# A nanobody against a Pelagibacter anti-sigma factor antagonist

A serine at the start of a helix is the landmark of this site on the anti-sigma factor antagonist from Pelagibacter. The starting nanobody hydrogen-bonds to it through the backbone of its CDR3 loop, while the other loops and the framework cover the largely nonpolar surface nearby. All structures and effects described here come from a structural model, so they are plausible predictions that no experiment has checked.

Target sequence: MSYPEKTENDVLIITANGEIDLENSGGLREQIASALDANTAVSIIMSDVAYIDSSGVAALIESKQRAGEGGKEFKIIKPSEAVLSVIKLAKLDSFFDIEN

Starting nanobody: QVQLQESGGGLVQPGGSLRLSCAASGSISSIAIVGWYRQAPGKQRELVAAILSNGTTAYADSVKGRFTISRDNAKNTVYLQMNSLKPEDTAVYYCTALLRGAVDPYWGQGTQVTVSS

The two are predicted to dock like this:
């Protein structure tokens, strides 16, 4: 099952929710990759993400790298407290393009 | 418990090269992400490069094309090859490891890199 998508102002927006761990981070990675293949800008809203671990972080790192290789934009929008805490623990808050 | 030991830092002239090593030991069976970070005086610690368990690499924009991260699984060691070094690359460089399923990384003690004429 993939997360909801919509296009707004030429940005493909994915709205994630729930827990992002080993079980579902692969699906998220593939969904973002497909979105980046078809769009020049992709954003992921993470306000309803209750939990993320290293598997989810790896998916986000891969998505950022893929966007950069294609000259495309990847943003994380409104990360939940749980997501932001993990990003800050790993000192990745300047690596990602985060919009609160 | 995971222990990380960085080595290979030192003094080098602008335009020079260094190779950093991060040797991992302890309970290392499921390291998912290895990262190199740096911290210059008065600055926040920032990611320089990462290598994922599947071999995917990522780089900060400031080092892309000059630095290369690589891994030798037989030695449990990750390398950072730093070429075309600039004075702004001067920092303490830290290795990190984030285990599968974890949220809090392990950090090495750091190795100093100084780029100066």
């Amino acid at each position: 099952m993939s997360y909801p998508e919509k296009t707004e102002n030429d940005v493909l927006i994915i709205t994630a929710n729930g827990e992002i761990d080993l079980e579902n981070s692969g699906g998220l990675r593939e969904q973002i990759a497909s979105a980046l293949d078809a769009n020049t800008a992709v954003s992921i809203i993470m306000s309803d993400v209750a939990y993320i671990d290293s598997s989810g972080v790896a998916a986000l790192i891969e998505s950022k790298q893929r966007a950069g290789e294609g000259g495309k934009e990847f943003k994380i929008i409104k990360p939940s407290e749980a997501v932001l805490s993990v990003i800050k623990l790993a000192k990745l808050d300047s690596f990602f393009d985060i919009e609160n | 418990q995971v222990q990380l030991q960085e080595s290979g830092g030192g003094l080098v002239q602008p335009g020079g090269s260094l190779r950093l090593s991060c040797a991992a030991s302890g309970s290392i069976s499921s390291i998912a992400i290895v990262g190199w970070y740096r911290q210059a005086p008065g600055k926040q610690r920032e990611l320089v490069a990462a290598i994922l368990s599947n071999g995917t690499t990522a780089y900060a924009d400031s080092v892309k094309g000059r630095f290369t991260i690589s891994r030798d699984n037989a030695k449990n060691t990750v390398y950072l090859q730093m070429n075309s070094l600039k004075p702004e690359d001067t920092a303490v460089y830290y290795c990190t490891a984030l285990l599968r399923g974890a949220v809090d990384p392990y950090w090495g003690q750091g190795t100093q890199v100084t780029v100066s004429s």

Numbering runs sequentially along each chain, with no antibody scheme, making that serine target S54. Every substitution is in the nanobody, and each variant is compared with the baseline, the best design up to that point.

## The CDR2 edge and the CDR3 loop

What does N54M do at the edge of CDR2?

Result: It is predicted to be harmful. The binder's asparagine only grazes target E62, and methionine keeps no steady contact with the target. An amide can donate a hydrogen bond to glutamate and methionine cannot, so this acidic edge may prefer a polar neighbour.

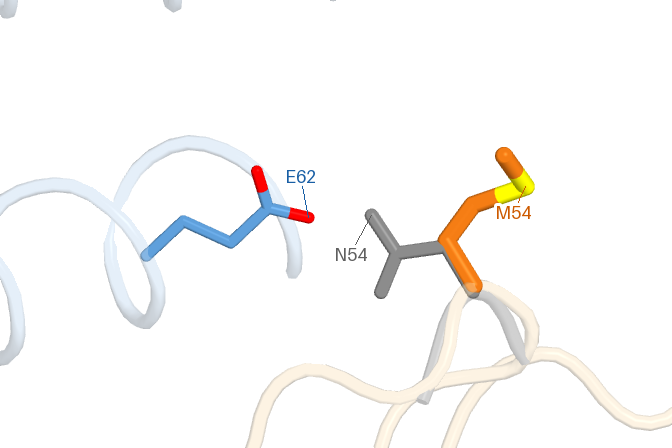
N54M beside target E62, with the old side chain in gray, the new one in orange and the target in blue. These views use one predicted model apiece and draw its polar contacts as dashes; a bond that most other predictions lack is treated as absent in the text.

How does P105G fare near the end of CDR3?

Result: The substitution is predicted to be very harmful. Proline rests against target L89 and A90, whereas glycine makes no lasting contact. Losing the ring probably both uncovers a nonpolar patch and loosens the loop.

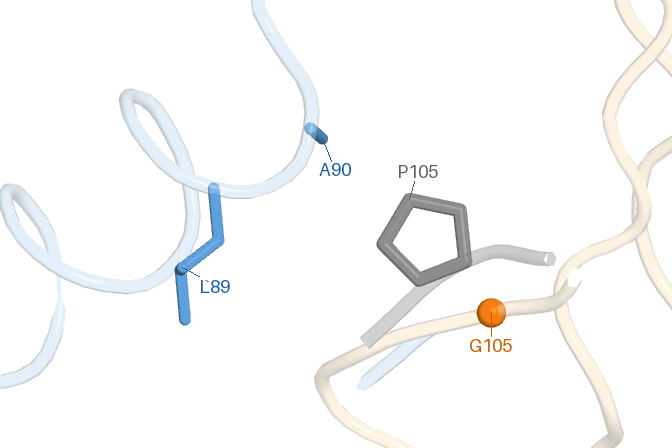
P105G with target L89 and A90.

What happens with V103S, two residues earlier?

Result: This variant is also predicted to be strongly harmful. Valine lies against target D53 and V86, and serine keeps only V86. A small hydroxyl-bearing side chain likely fills the space poorly and is a weak match for the target's nonpolar valine.

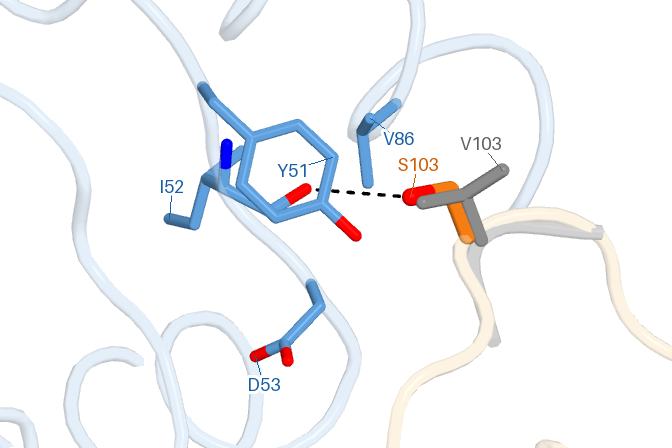
V103S with target Y51, I52, D53 and V86.

What is the effect of L99S in CDR3?

Result: It is predicted to be harmless, with no real gain either. Binder residue 99 hydrogen-bonds to target S54 through its backbone, and serine does so just as leucine does. The side chain appears to contribute little to the interface.

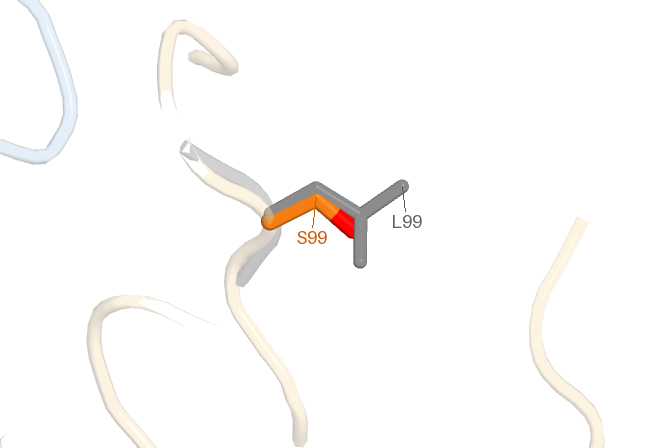
L99S, with no target residue near enough to draw.

And L99V at the same position?

Result: Valine, too, is predicted to be neutral. The backbone bond to target S54 persists. With both a small polar residue and a branched nonpolar one tolerated, the main chain seems to be what matters here. Leucine stays in the baseline.

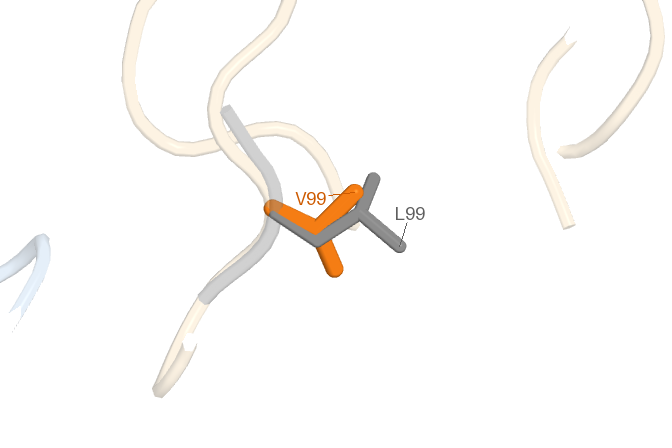
L99V, again with no target residue close enough to show.

## The helical surface

How does I33V in CDR1 affect the design?

Result: The change is predicted to be severely harmful. Isoleucine spans target V57, A58 and I61, while valine reaches only target A58. The difference is a single carbon, which suggests that reach matters greatly on this nonpolar helix face.

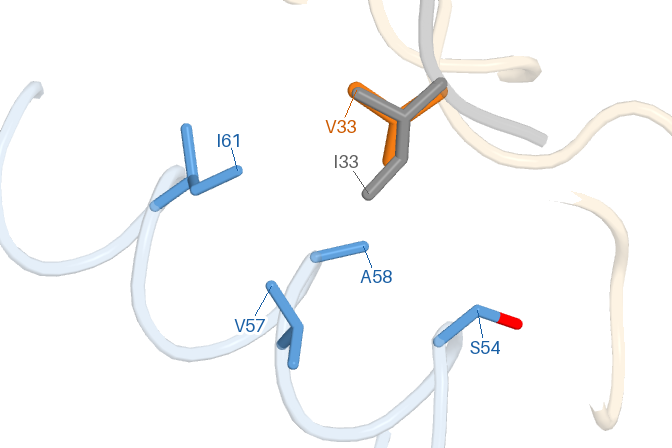
I33V with target S54, V57, A58 and I61.

What about L52I, which meets the same helix from CDR2?

Result: This swap is predicted to be harmless and leaves the baseline as it is. Isoleucine touches target A58, I61 and E62, as leucine does. The two have the same size and nonpolar character, and the position apparently accepts either branching pattern.

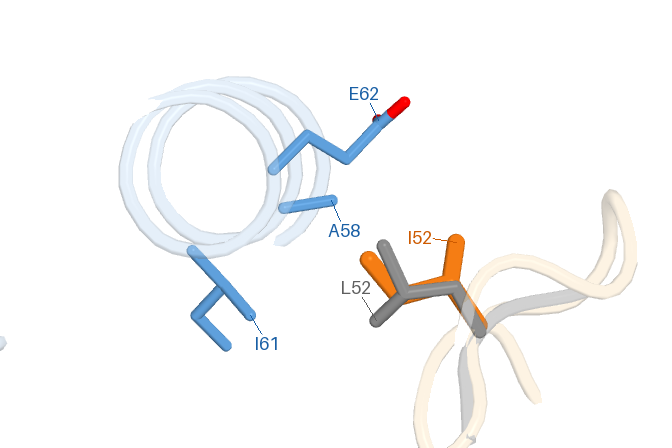
L52I with target A58, I61 and E62.

What follows from D104G in CDR3?

Result: It is predicted to be highly harmful. Aspartate and glycine both merely brush target L89, but the neighbours change: binder G101 loses its backbone hydrogen bond to target S54, and binder V103 loses contact with target D53. The aspartate may help hold the loop in shape, a job that flexible glycine would do poorly.

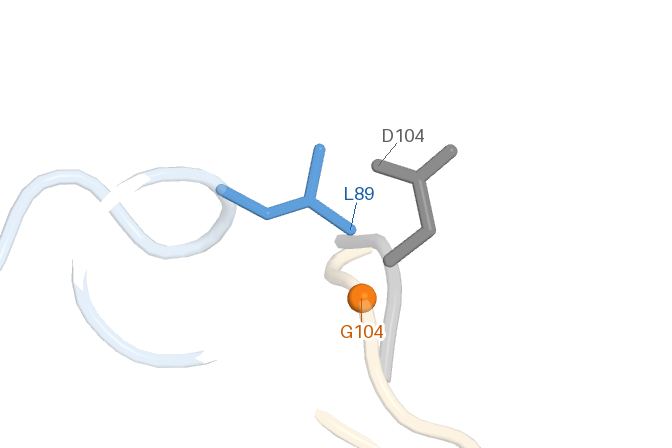
D104G next to target L89.

How does the binder respond to P105W?

Result: Tryptophan is predicted to be very harmful. Despite its size, it keeps only target A90 and gives up proline's contact with target L89. Since glycine also does badly, the position probably depends on proline's compact shape and backbone restraint.

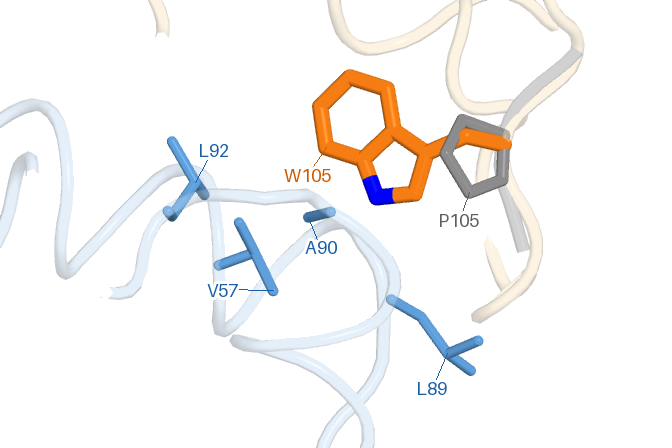
P105W with target V57, L89, A90 and L92.

## The rims near target Q65 and L22

What does A58H do in the binder's CDR2?

Result: The substitution is predicted to be strongly harmful. The binder's alanine sits against target Q65, but with histidine the model cannot settle on a reliable arrangement of the complex. The ring may be too large, though there are no trustworthy new contacts to confirm this.

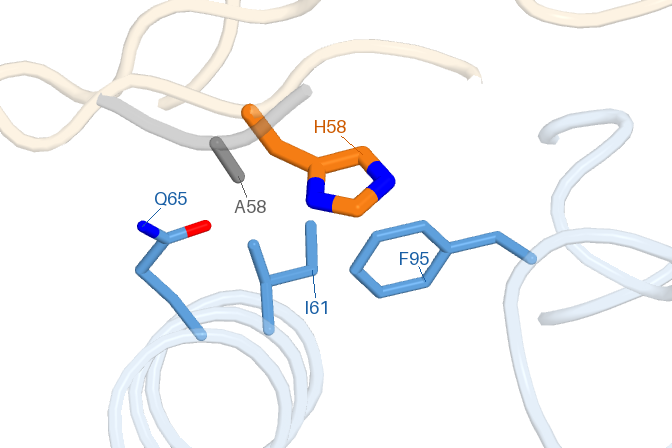
Binder A58H with target I61, Q65 and F95.

What is the outcome of G101N in CDR3?

Result: Asparagine is predicted to be harmful. It retains glycine's backbone hydrogen bond to target S54, so the contacts do not explain the decline. One possibility is that this turn needs the tight fit or unusual backbone angles that glycine allows.

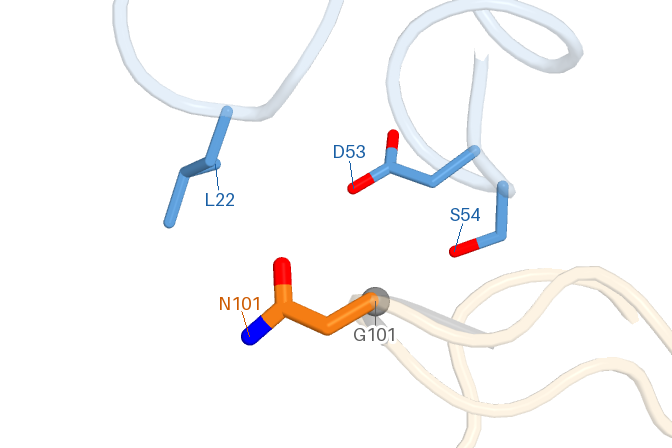
G101N with target L22, D53 and S54.

How does A58Q fare, back in CDR2?

Result: Like histidine, glutamine is predicted to be very harmful. Alanine's contact with target Q65 again gives way to an uncertain complex. A flexible chain does as badly as a rigid ring, which hints that there is little room here.

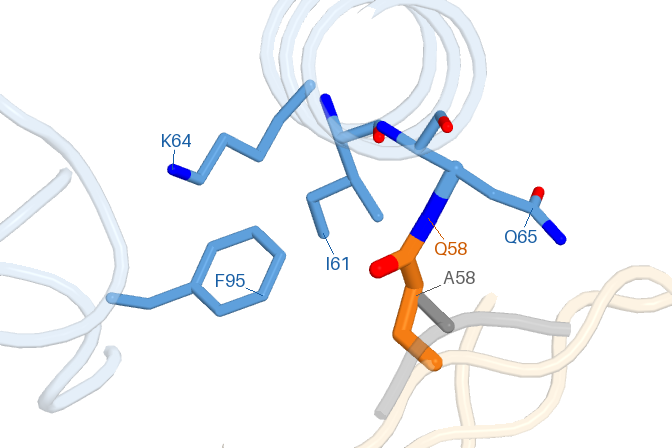
Binder A58Q with target I61, K64, Q65 and F95.

What happens when G101F puts a ring in CDR3?

Result: The effect is predicted to be severely harmful. Phenylalanine keeps the backbone bond to target S54 and adds contact with target L22. That looks attractive, but any benefit is presumably outweighed by crowding or strain where the glycine was.

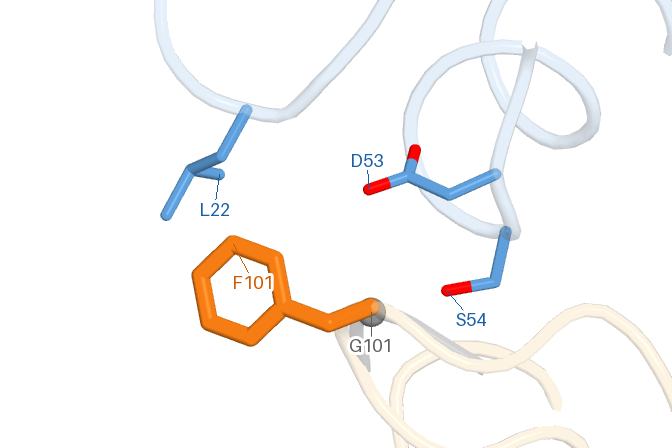
G101F with target L22, D53 and S54.

What does T57H bring to CDR2?

Result: It is predicted to be harmful. The binder's threonine hardly reaches target Q65, while the histidine variant hydrogen-bonds to it through the backbone. The contacts do not account for this outcome, and a new hydrogen bond is evidently no guarantee of a better design.

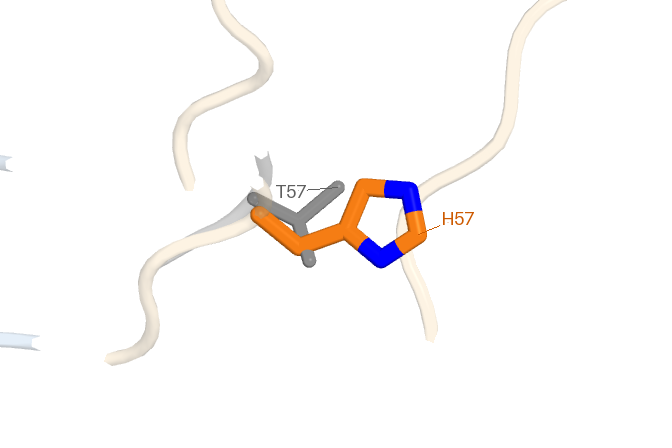
T57H, with no target residue within drawing range.

And G101Y in CDR3?

Result: Tyrosine is predicted to be highly harmful. It reaches target L22, but the backbone bond to target S54 disappears, and the binder's framework Y37 no longer lies snugly against target A90. Every replacement tried for G101 does worse, the aromatic ones most of all, consistent with a turn that has little space for a side chain.

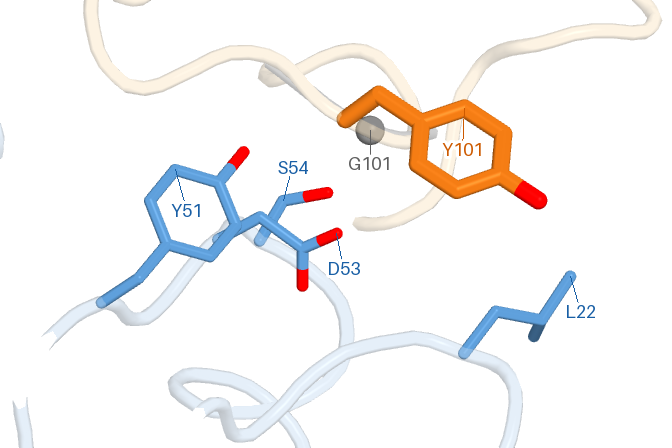
G101Y with target L22, Y51, D53 and S54.

## CDR1 and CDR3 around target S54

What is the effect of A32N in CDR1?

Result: It is predicted to be helpful, and this variant becomes the baseline. Alanine only skims target S54, whereas asparagine hydrogen-bonds to both its backbone and its side chain. A short amide can donate and accept hydrogen bonds, which likely suits the exposed polar groups at the start of a helix.

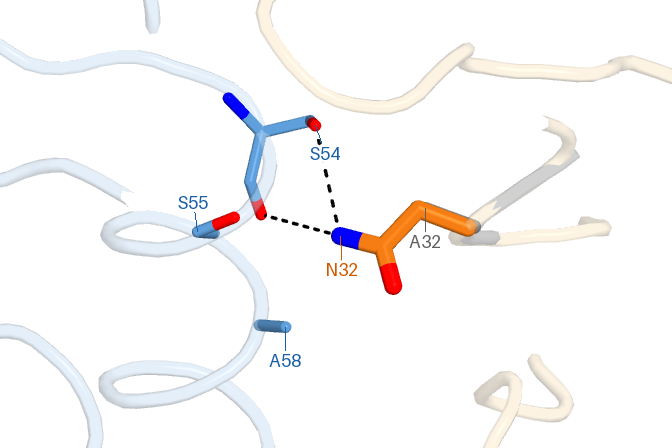
A32N with target S54, S55 and A58.

How does R100Y in CDR3 compare with the baseline carrying N32?

Result: This substitution is also predicted to be helpful, and it is carried forward. In that baseline, arginine makes only glancing contact with target L22, S54 and S55. Tyrosine settles against L22, its flat ring probably a better partner for leucine than a flexible, charged chain. Rings at position 101 reach the same leucine and do badly, so the position that supplies the ring appears to matter.

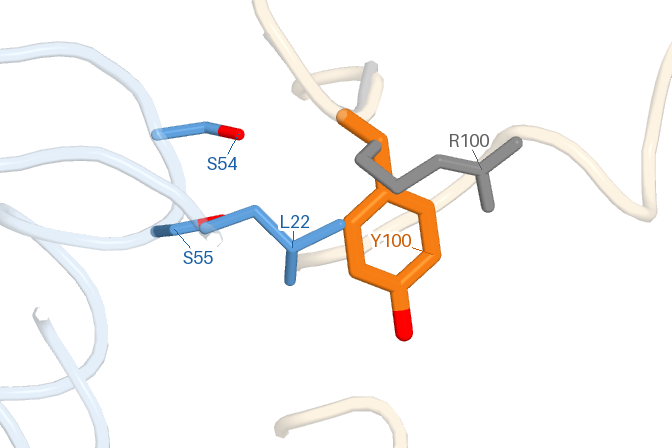
R100Y with target L22, S54 and S55.

What does L98F do in CDR3, with N32 and Y100 in place?

Result: Phenylalanine is predicted to be helpful and joins the baseline. Leucine touches target S54, while the larger ring extends to target V57 and A90 as well, likely filling nonpolar space between the helices. Binder V103 also gains contact with target Y51. Binder G101 loses its backbone bond to target S54, a loss the design apparently can afford.

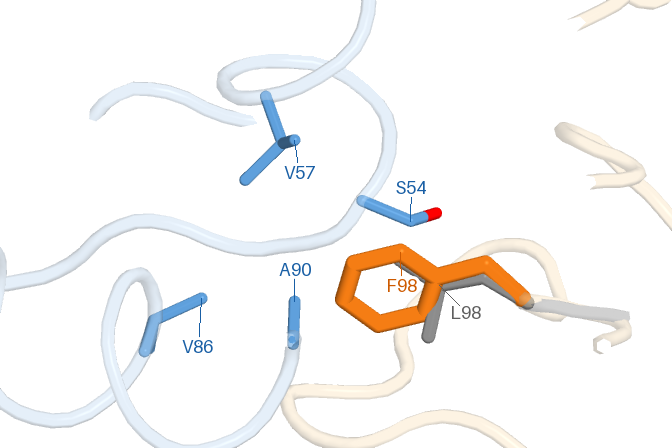
L98F with target S54, V57, V86 and A90.

## The complex as a whole

The best design combines A32N, R100Y and L98F. It is predicted to be far better than the starting nanobody, and its interface is modelled with confidence.

Final nanobody: QVQLQESGGGLVQPGGSLRLSCAASGSISSINIVGWYRQAPGKQRELVAAILSNGTTAYADSVKGRFTISRDNAKNTVYLQMNSLKPEDTAVYYCTAFLYGAVDPYWGQGTQVTVSS

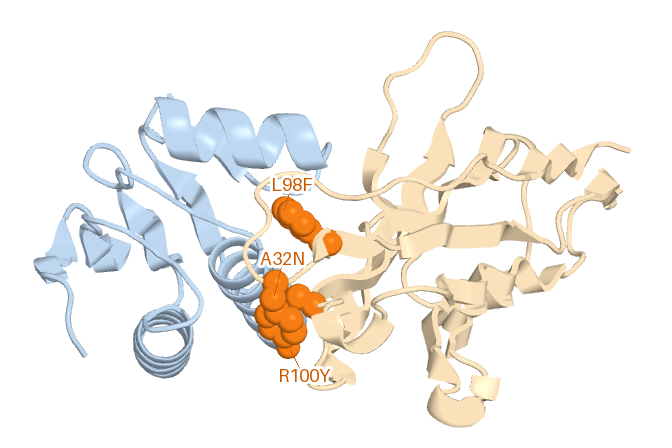
The final complex, with the target in pale blue, the binder in pale orange and the side chains changed by A32N, L98F and R100Y as orange spheres.

## What does this target want from a binder?

The predictions favor hydrogen bonds to target S54 with nonpolar contact around them. Binder N32 supplies a short amide, while L99 and A102 bond through their backbones, leaving some freedom in the side chain at 99. Aromatic residues suit binder position 98, against target S54, V57 and A90, and position 100, against target L22.

Elsewhere the predictions favor keeping the original fit. The binder does best with isoleucine at 33 and either leucine or isoleucine at 52, both meeting target A58 in the final model. It also prefers polar N54, which there hydrogen-bonds to target E62, and T57 over histidine. In CDR3, V103 meets target Y51 and V86, D104 meets target L89, and P105 meets target A90. Framework Y37, L47 and W107 cover target A90, K91, L92 and F95, though no variant tests them.

The changes to avoid are larger side chains at binder A58 or G101, trimming I33 or V103, glycine in place of D104, and glycine or tryptophan in place of P105. Added contact is favored only where the loops appear able to accommodate it.